Interviewer: The target is an HNH endonuclease family protein from Actinotignum, possibly just one domain of it: MLRRDLAGVTFWSGKSTPPGCVVATGTLRDPYSGTEISFDRARAPEAVTIDHVVALYDAWRAGAQDWDADTRAQFATDPLNLLAVSGAANKEKGHATAAQWLPDNPAFVCEYAARQVAVKRAYGLRVDDDERHALHEVLSDCVR

The starting binder is a nanobody: EVQLVESGGGLVQAGGSLRLSCVASGINLRSNLTAWYRQPPGNERDWVATIVSDYTDYADSVKGRFTVSRDNAKNTLYLQMNSLEPEDTATYYCWDFLHDIWGQGTLVTVSS

Folding the sequences together gives this model.
């Protein structure tokens, strides 16, 4: 995810680390806040984190407890549900549904809602009424 | 590779307490969903408790008696079990949701 989502990346060149496997530095245009963040793993490894767009606890309560091993493996690596974001925005989001939290960045809120729907549909996860209404409201404004 | 290792099980009298540990390697427990399950003798594994970030959840049968916690510096999950009952006798497992990895288990026996 960091390689996909960051610009200007550098990598660890350690003896036991294959080239291009561990991102050491880079720049993130944080999709959640809309701000630019300089990432330096050596100085502040938590400034950028990989978020599950549908949060793990939300998925757990919505049906993931009942998944088989193949579904879990697919979910664990699904790039649709994985996103590099600021650590600060990720902490604020926590495990909220779209009814409880949306990104501050207006340029990303439509993609966020679309990912929420796509992941929940693809993995058969339940959506409660408040969440459904919130997603509908967001996505209604995103057409065109 | 991800590995989970439980410890702290043993024989305890009813009303007693135990603390179980689960040491993780290959993953960072801070951002993962992890859980405790237990398998009573001759039965299937039952969910006990879940922890992810600052959120915890418990099965009704253990609510108020068991507490799950995490030490991020030691990458270790804990299960504090108080007011133990004979019905709590089981092999206790920790489990990582994303990797579907189980520990080897630790046996807890509660005698009356």
């Amino acid at each position: 995810m960091l390689r996909r989502d960051l610009a200007g990346v550098t990598f660890w060149s350690g003896k036991s680390t294959p080239p291009g496997c561990v991102v050491a530095t880079g720049t993130l245009r944080d999709p959640y806040s809309g701000t630019e963040i300089s990432f330096d793993r050596a100085r502040a490894p938590e400034a950028v984190t990989i978020d599950h767009v549908v949060a793990l606890y939300d998925a757990w309560r919505a049906g993931a407890q009942d998944w088989d091993a193949d579904t879990r493996a697919q979910f664990a690596t699904d790039p649709l549900n994985l996103l590099a974001v600021s650590g600060a925005a990720n902490k604020e989001k926590g495990h909220a549904t779209a009814a409880q939290w949306l990104p501050d960045n207006p340029a990303f809120v439509c993609e966020y809602a679309a990912r929420q729907v796509a992941v929940k549909r693809a993995y058969g996860l339940r959506v409660d009424d408040d969440e459904r209404h919130a997603l509908h409201e967001v996505l209604s404004d995103c057409v065109r | 590779e991800v590995q989970l290792v439980e410890s702290g099980g043993g024989l305890v009298q009813a009303g007693g307490s135990l603390r179980l540990s689960c040491v993780a390697s290959g993953i960072n427990l801070r951002s993962n969903l992890t859980a405790w399950y237990r398998q009573p003798p001759g039965n299937e594994r039952d969910w006990v408790a879940t922890i992810v970030s600052d959120y915890t959840d418990y099965a009704d049968s253990v609510k108020g008696r068991f507490t799950v916690s995490r030490d991020n510096a030691k990458n270790t999950l804990y299960l504090q079990m108080n007011s133990l009952e004979p019905e709590d006798t089981a092999t206790y497992y920790c489990w990582d949701f994303l990797h579907d990895i189980w520990g080897q288990g630790t046996l807890v026996t509660v005698s009356s």

Where do they meet?

Designer: On a mostly helical surface. Every structure and outcome here is computed, and none is measured. With each chain numbered sequentially, the target offers a hydrophobic patch around Leu56, Tyr57 and Trp60, along with Arg72 and the loop residue His95.

The binder's Leu33 in CDR1, Trp47 in the framework, Thr50 in CDR2, and Trp95 and Phe97 in CDR3 gather around target Trp60. Its Val52, Ser53 and Tyr55 lie by target His95, while its Arg30 and Asp100 form salt bridges to target Glu46 and Arg72, respectively.

Interviewer: The first step makes Ser53Asp and Leu98Ile in the binder. What does that do to predicted affinity?

Designer: It raises it, giving a new running best. In CDR2, Asp53 keeps serine's contact with target His95 and adds a hydrogen bond, for which a carboxylate is a good acceptor. In CDR3, Ile98 still meets target Leu56 and Ala76 but loses Phe75. The hydrogen bond is a plausible cause, though the edits come together.

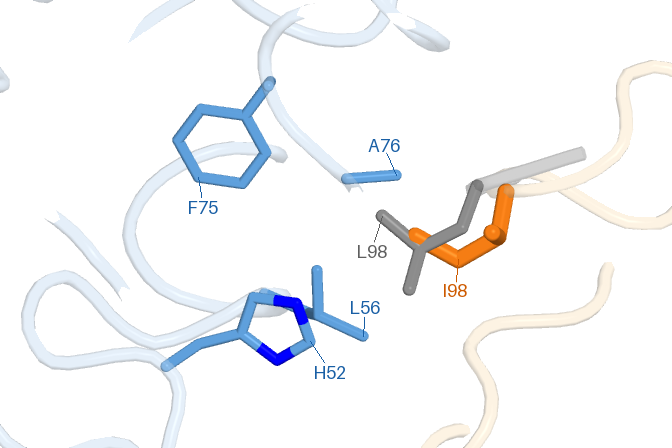
Leu98Ile near target His52, Leu56, Phe75 and Ala76, with the old side chain gray, the new one orange and target residues blue. The close-ups each come from a single predicted structure, whose polar contacts are dashed; some don't hold up in repeat predictions, and the text doesn't count them.

Interviewer: With Ser31Thr and Tyr55Leu, is the modelled binder stronger or weaker than the running best?

Designer: Weaker, so neither edit stays. Position 31 in CDR1 only grazes target Leu56 either way. Leu55 still meets target Tyr57 and His95, but it may fit those rings less well than tyrosine's flat face does.

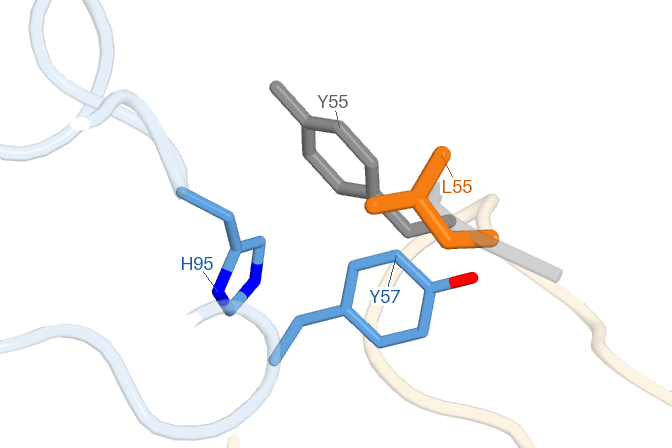
Tyr55Leu beside target Tyr57 and His95.

Interviewer: Identify the impact of Arg30Glu, Asn32Ala, Thr34Leu and Asp54Glu on computed binding strength.

Designer: It increases, and all four are carried forward. Binder Arg30 is by now only brushing target Glu46, and Glu30 gives that up. The other positions, in CDR1 and CDR2, have no lasting target contact before or after, so the contacts don't explain the gain.

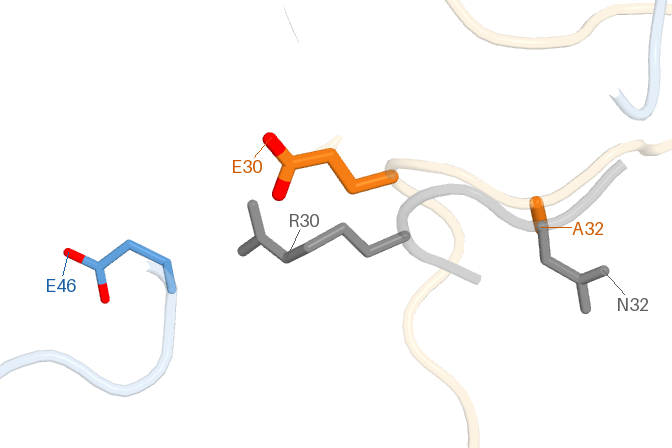
Arg30Glu and Asn32Ala, with target Glu46.

Interviewer: Is predicted binding better after Trp95Phe and Phe97Tyr?

Designer: No, it's far worse, with no reliable binding arrangement. In the running best, binder Trp95 lies against target Trp60 and Arg72, and Phe97 nestles among Leu56, Trp60, Ala64, Trp67 and Arg72. One edit shrinks a ring, and the other brings a hydroxyl into a largely nonpolar pocket. Either could be responsible, and both are dropped.

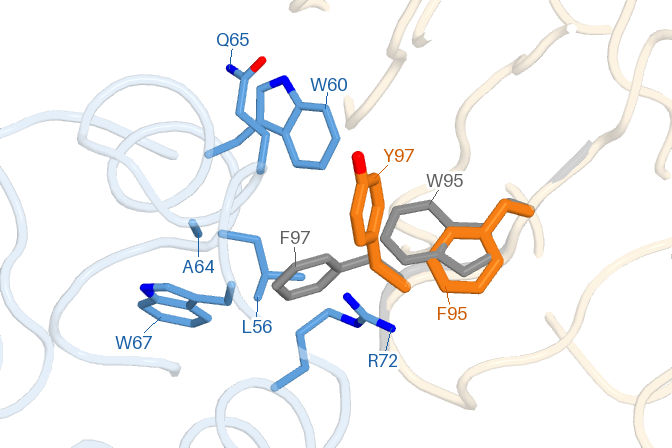
Phe97Tyr and Trp95Phe laid onto the earlier pose, with target Leu56, Trp60, Ala64, Gln65, Trp67 and Arg72.

Interviewer: What do Ala32Ile and Glu54Asp do to expected affinity?

Designer: They leave it about the same, and the running best stands. Neither position holds a steady contact with the target in either form. A hydrogen bond appears between the backbone of binder Phe97 and target Arg72, without evident benefit overall.

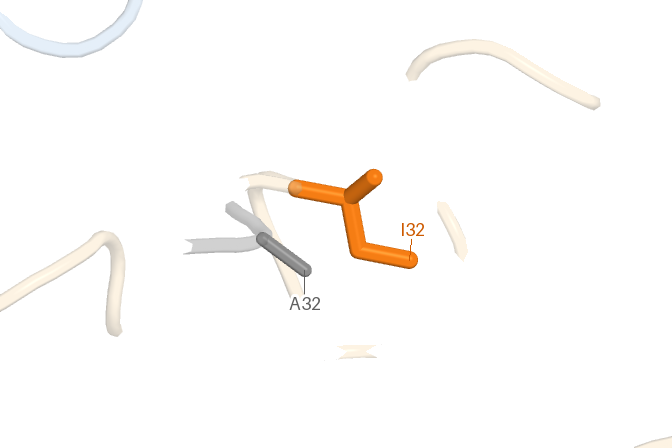
Ala32Ile, with no target residue close enough to draw.

Interviewer: Which describes the variant with Asp53Ser, Tyr55Leu, Phe97Pro and Ile98Leu: stronger or weaker in the predictions?

Designer: Far weaker, so it is set aside. The model cannot place it with confidence. The edits remove Asp53's hydrogen bond to target His95 and the rings at binder positions 55 and 97. Proline also constrains the CDR3 backbone, but the blame can't be apportioned.

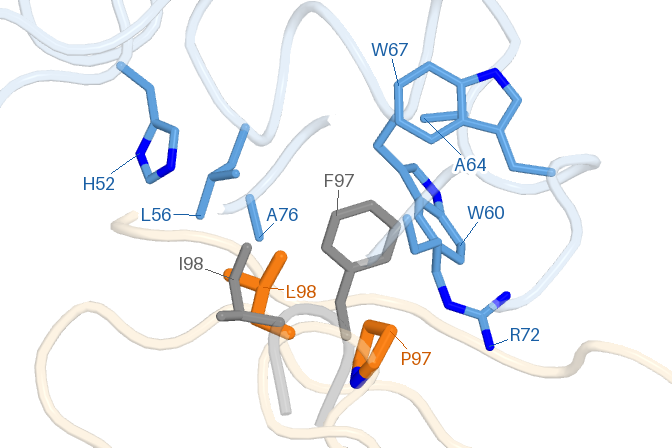
Phe97Pro and Ile98Leu laid onto the earlier pose, with target His52, Leu56, Trp60, Ala64, Trp67, Arg72 and Ala76.

Interviewer: How do Val52Gly and Asp57Ser affect computed binding strength?

Designer: It falls sharply, the pose becomes uncertain, and the pair is rejected. Binder Val52 normally sits against target Tyr57 and His95, and glycine has no side chain to fill that space. Binder Asp57, also in CDR2, only skims target Tyr57 and Trp60, so I suspect the valine more.

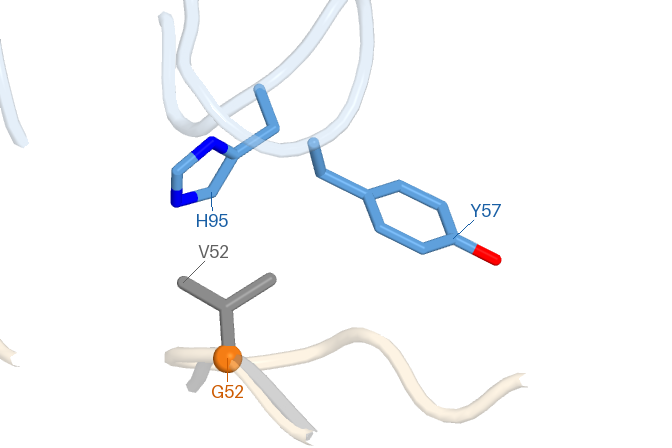
Val52Gly laid onto the earlier pose, with target Tyr57 and His95.

Interviewer: Does predicted binding improve after Thr50Ser and Asp57Tyr?

Designer: No. It's much worse, with no dependable pose, and neither is kept. Binder Thr50 rests on target Trp60, and serine lacks its methyl group. Tyrosine puts a bulky ring where binder Asp57 made only light contact. Lost packing and crowding are both possible.

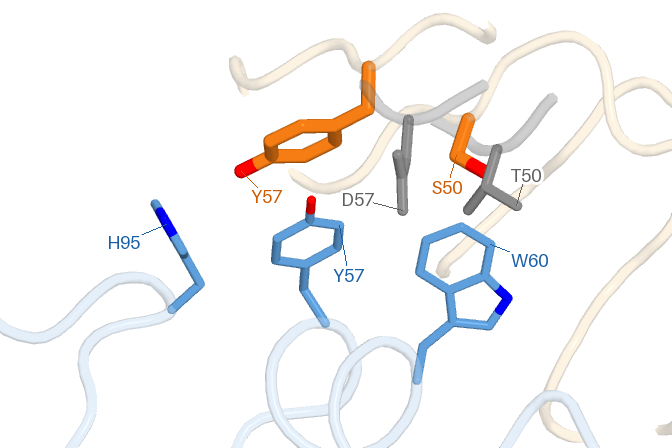
Asp57Tyr and Thr50Ser near target Tyr57, Trp60 and His95.

Interviewer: What happens to modelled affinity with Val52Leu and Phe97Ile?

Designer: It drops steeply, so the running best stays. No convincing complex emerges, although both replacements are hydrophobic. Shape may be the issue: leucine reaches farther than valine toward target Tyr57 and His95, and isoleucine lacks the broad ring that spans the pocket by target Trp60.

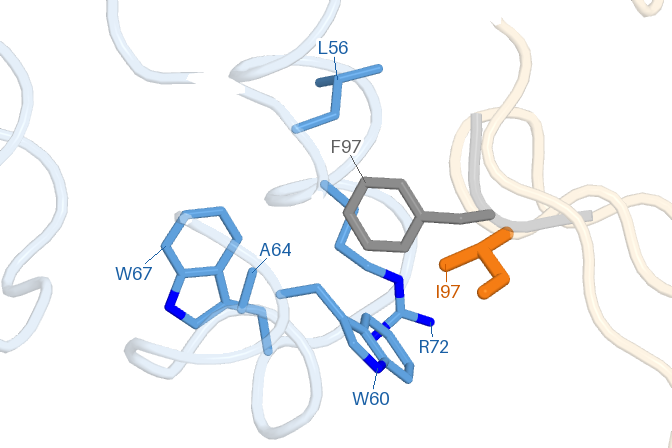
Phe97Ile among target Leu56, Trp60, Ala64, Trp67 and Arg72.

Interviewer: Is the Leu33Arg variant expected to be a stronger binder or a weaker one?

Designer: A far weaker one, with no trustworthy pose, so leucine stays. Binder Leu33 lies against target Leu56 and Trp60. This edit comes alone, and the likely problem is that a long, charged side chain is costly to bury against that nonpolar surface.

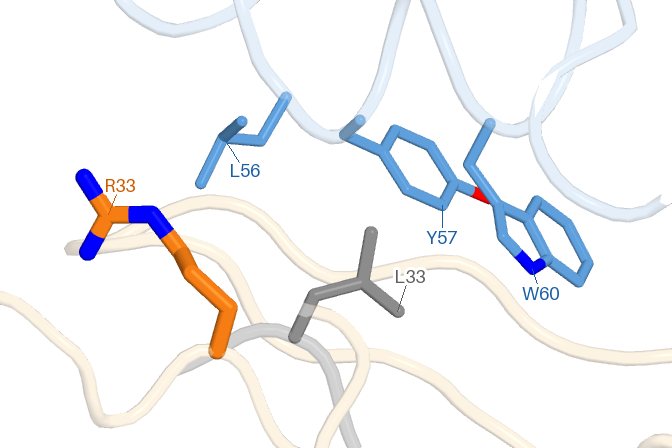
Leu33Arg near target Leu56, Tyr57 and Trp60.

Interviewer: Identify the effect of Tyr55Arg on predicted binding strength.

Designer: It decreases, and tyrosine is retained. Arg55 keeps the contact with target Tyr57 but loses His95. A salt bridge appears between binder Asp57 and target Arg61, yet it apparently doesn't make up for the missing ring.

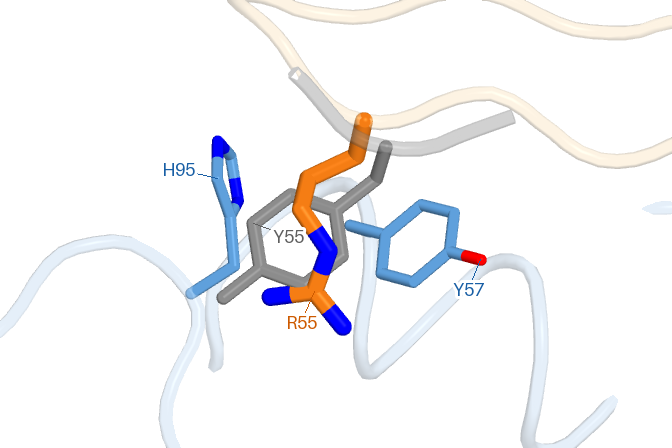
Tyr55Arg beside target Tyr57 and His95.

Interviewer: Is computed binding better after Thr50Val and Phe97Val?

Designer: No, far worse, and the variant is discarded with its placement unresolved. Valine resembles Thr50 in shape but removes its hydroxyl near target Trp60. At binder position 97, it would fill much less of the pocket than phenylalanine. That seems the bigger disturbance, though it isn't isolated.

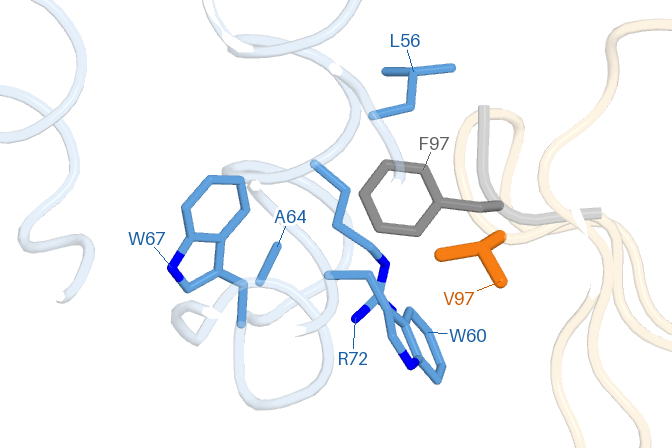
Phe97Val among target Leu56, Trp60, Ala64, Trp67 and Arg72.

Interviewer: What do Tyr55Val and Asp100Leu do to predicted affinity?

Designer: They reduce it greatly, and neither is adopted. The model finds no firm docking. Valine offers target Tyr57 and His95 less surface than tyrosine, while leucine in CDR3 can neither pair with the charge of target Arg72 nor accept a hydrogen bond from it.

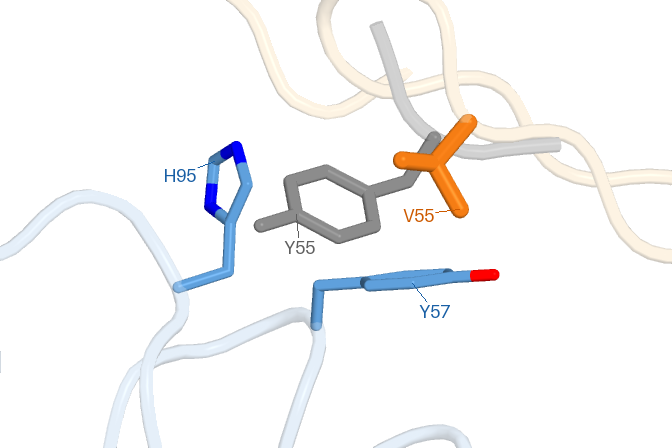
Tyr55Val beside target Tyr57 and His95.

Interviewer: Do Leu33Pro and Tyr55Asp give a stronger or weaker binder in the model?

Designer: A much weaker one, without a credible pose, so the running best holds. Proline may distort CDR1 as well as give up leucine's contact with target Leu56 and Trp60. Aspartate puts a short, charged group where a ring met target Tyr57 and His95.

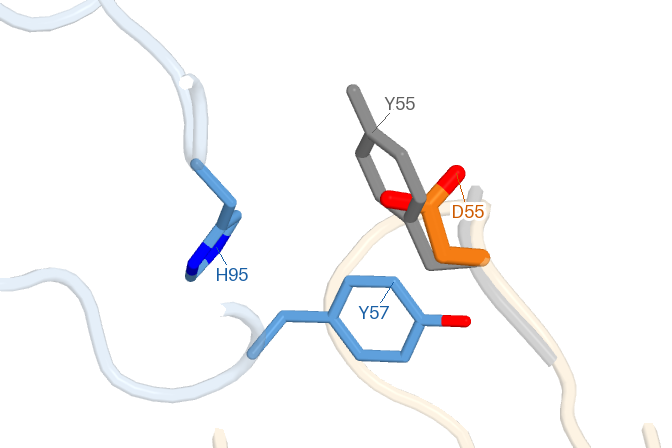
Tyr55Asp laid onto the earlier pose, with target Tyr57 and His95.

Interviewer: What is the impact of Tyr55Trp and Asp57Ser on expected binding strength?

Designer: A large decrease, so both are left behind. The binder's position again becomes uncertain. Tryptophan stays aromatic but may be too large beside target Tyr57 and His95. Losing binder Asp57 could also matter, despite its faint contacts.

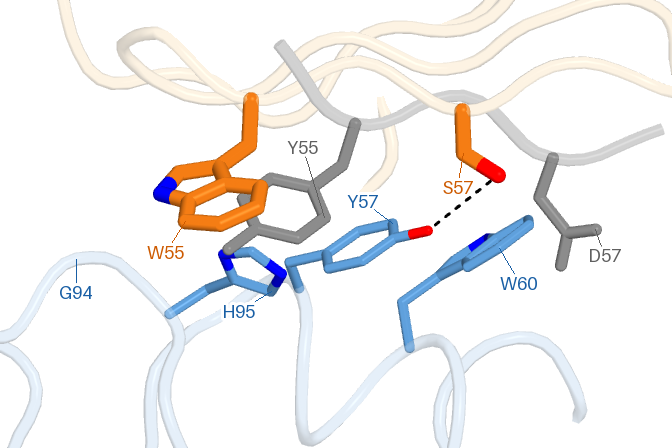
Tyr55Trp and Asp57Ser near target Tyr57, Trp60, Gly94 and His95.

Interviewer: Is predicted binding better after Val52Gly alone?

Designer: No, it's far worse, and valine stays. This edit is enough to unsettle the pose without Asp57Ser. Glycine probably leaves a gap against target Tyr57 and His95, and it may also loosen CDR2.

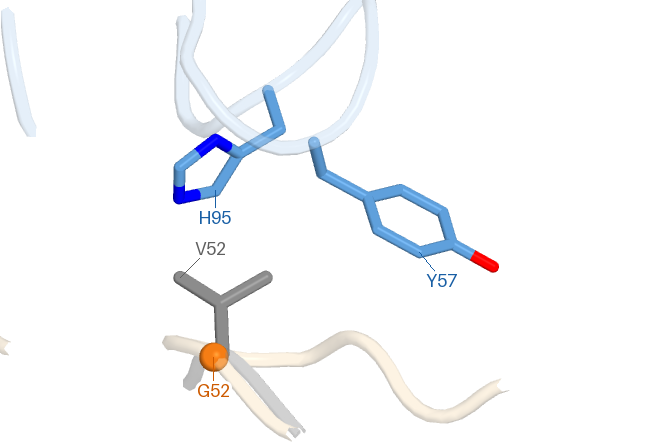
Val52Gly alone, laid onto the earlier pose, with target Tyr57 and His95.

Interviewer: What does Ser31Gly do to computed affinity?

Designer: It raises it, and this becomes the running best. Binder Ser31 has no steady target contact at this stage, while Gly31 just brushes target Leu56. So faint a contact explains little. Glycine may let CDR1 adopt a more comfortable backbone shape.

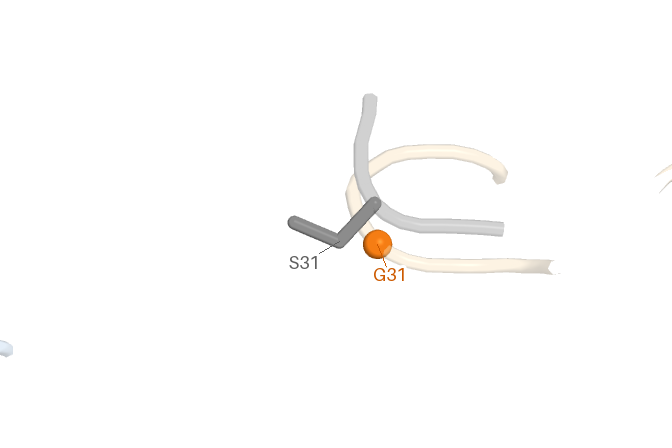
Ser31Gly, with no target residue close enough to draw.

Interviewer: With Ile98Leu and Asp100Ser, is the predicted binder stronger or weaker than the running best?

Designer: Stronger, and both edits are kept. Leu98 meets target Leu56 and Ala76, as isoleucine did. Ser100 replaces the salt bridge to target Arg72 with a hydrogen bond, so a charge there seems unnecessary. The contacts don't show which edit brings the gain.

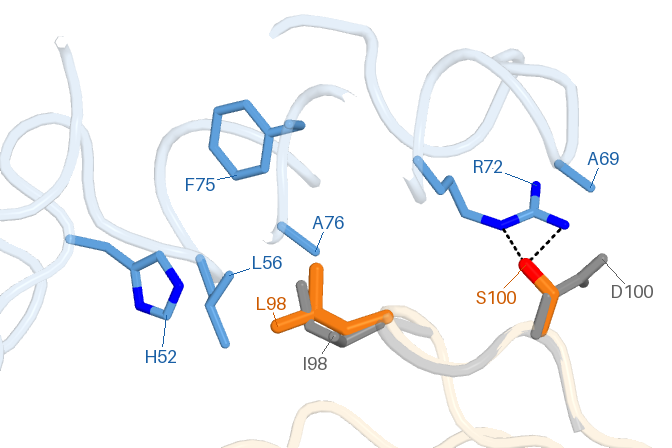
Ile98Leu and Asp100Ser near target His52, Leu56, Ala69, Arg72, Phe75 and Ala76.

Interviewer: Which design is best overall?

Designer: That last one, which has a confidently modelled interface and is predicted to bind far better than the start. It carries Arg30Glu, Ser31Gly, Asn32Ala, Thr34Leu, Ser53Asp, Asp54Glu and Asp100Ser, with position 98 back at leucine.

Its sequence is: EVQLVESGGGLVQAGGSLRLSCVASGINLEGALLAWYRQPPGNERDWVATIVDEYTDYADSVKGRFTVSRDNAKNTLYLQMNSLEPEDTATYYCWDFLHSIWGQGTLVTVSS

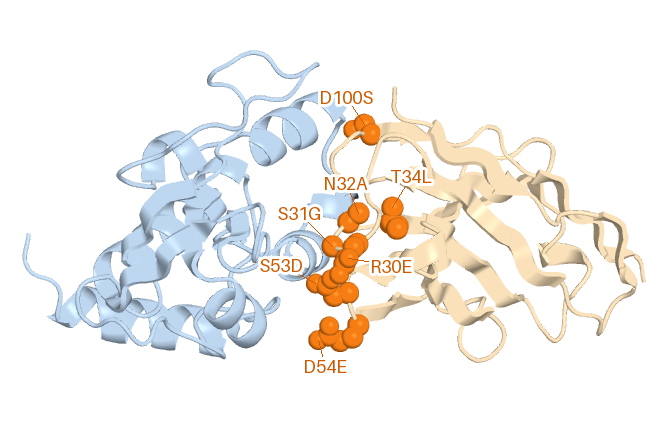
The whole final complex, with the target pale blue, the binder pale orange and side chains that differ from the start as orange spheres.

Interviewer: So what does this target want from a binder?

Designer: The predictions favor a close hydrophobic fit around target Trp60, supplied by the binder's Leu33, Trp47, Thr50, Trp95 and Phe97. Phe97 spans the pocket, and every variant replacing it fares far worse, though always alongside other edits. Leucine or isoleucine at binder position 98 covers target Leu56 and Ala76.

Against target Tyr57 and His95, they favor the binder's compact Val52 and aromatic Tyr55, with Asp53 hydrogen bonding to the histidine. Target Arg72 appears to suit a polar partner at binder position 100, and serine suffices. In the final design it also bonds to the backbone of binder Phe97.

The clearest things to avoid, each shown by a single edit, are arginine at binder position 33 or 55 and glycine at 52. Reshaping the CDR3 rings or replacing binder Asp57 also looks risky. The predictions leave more freedom at the margins, at binder positions 30 to 32, 34 and 54, where gains come with little or no direct contact.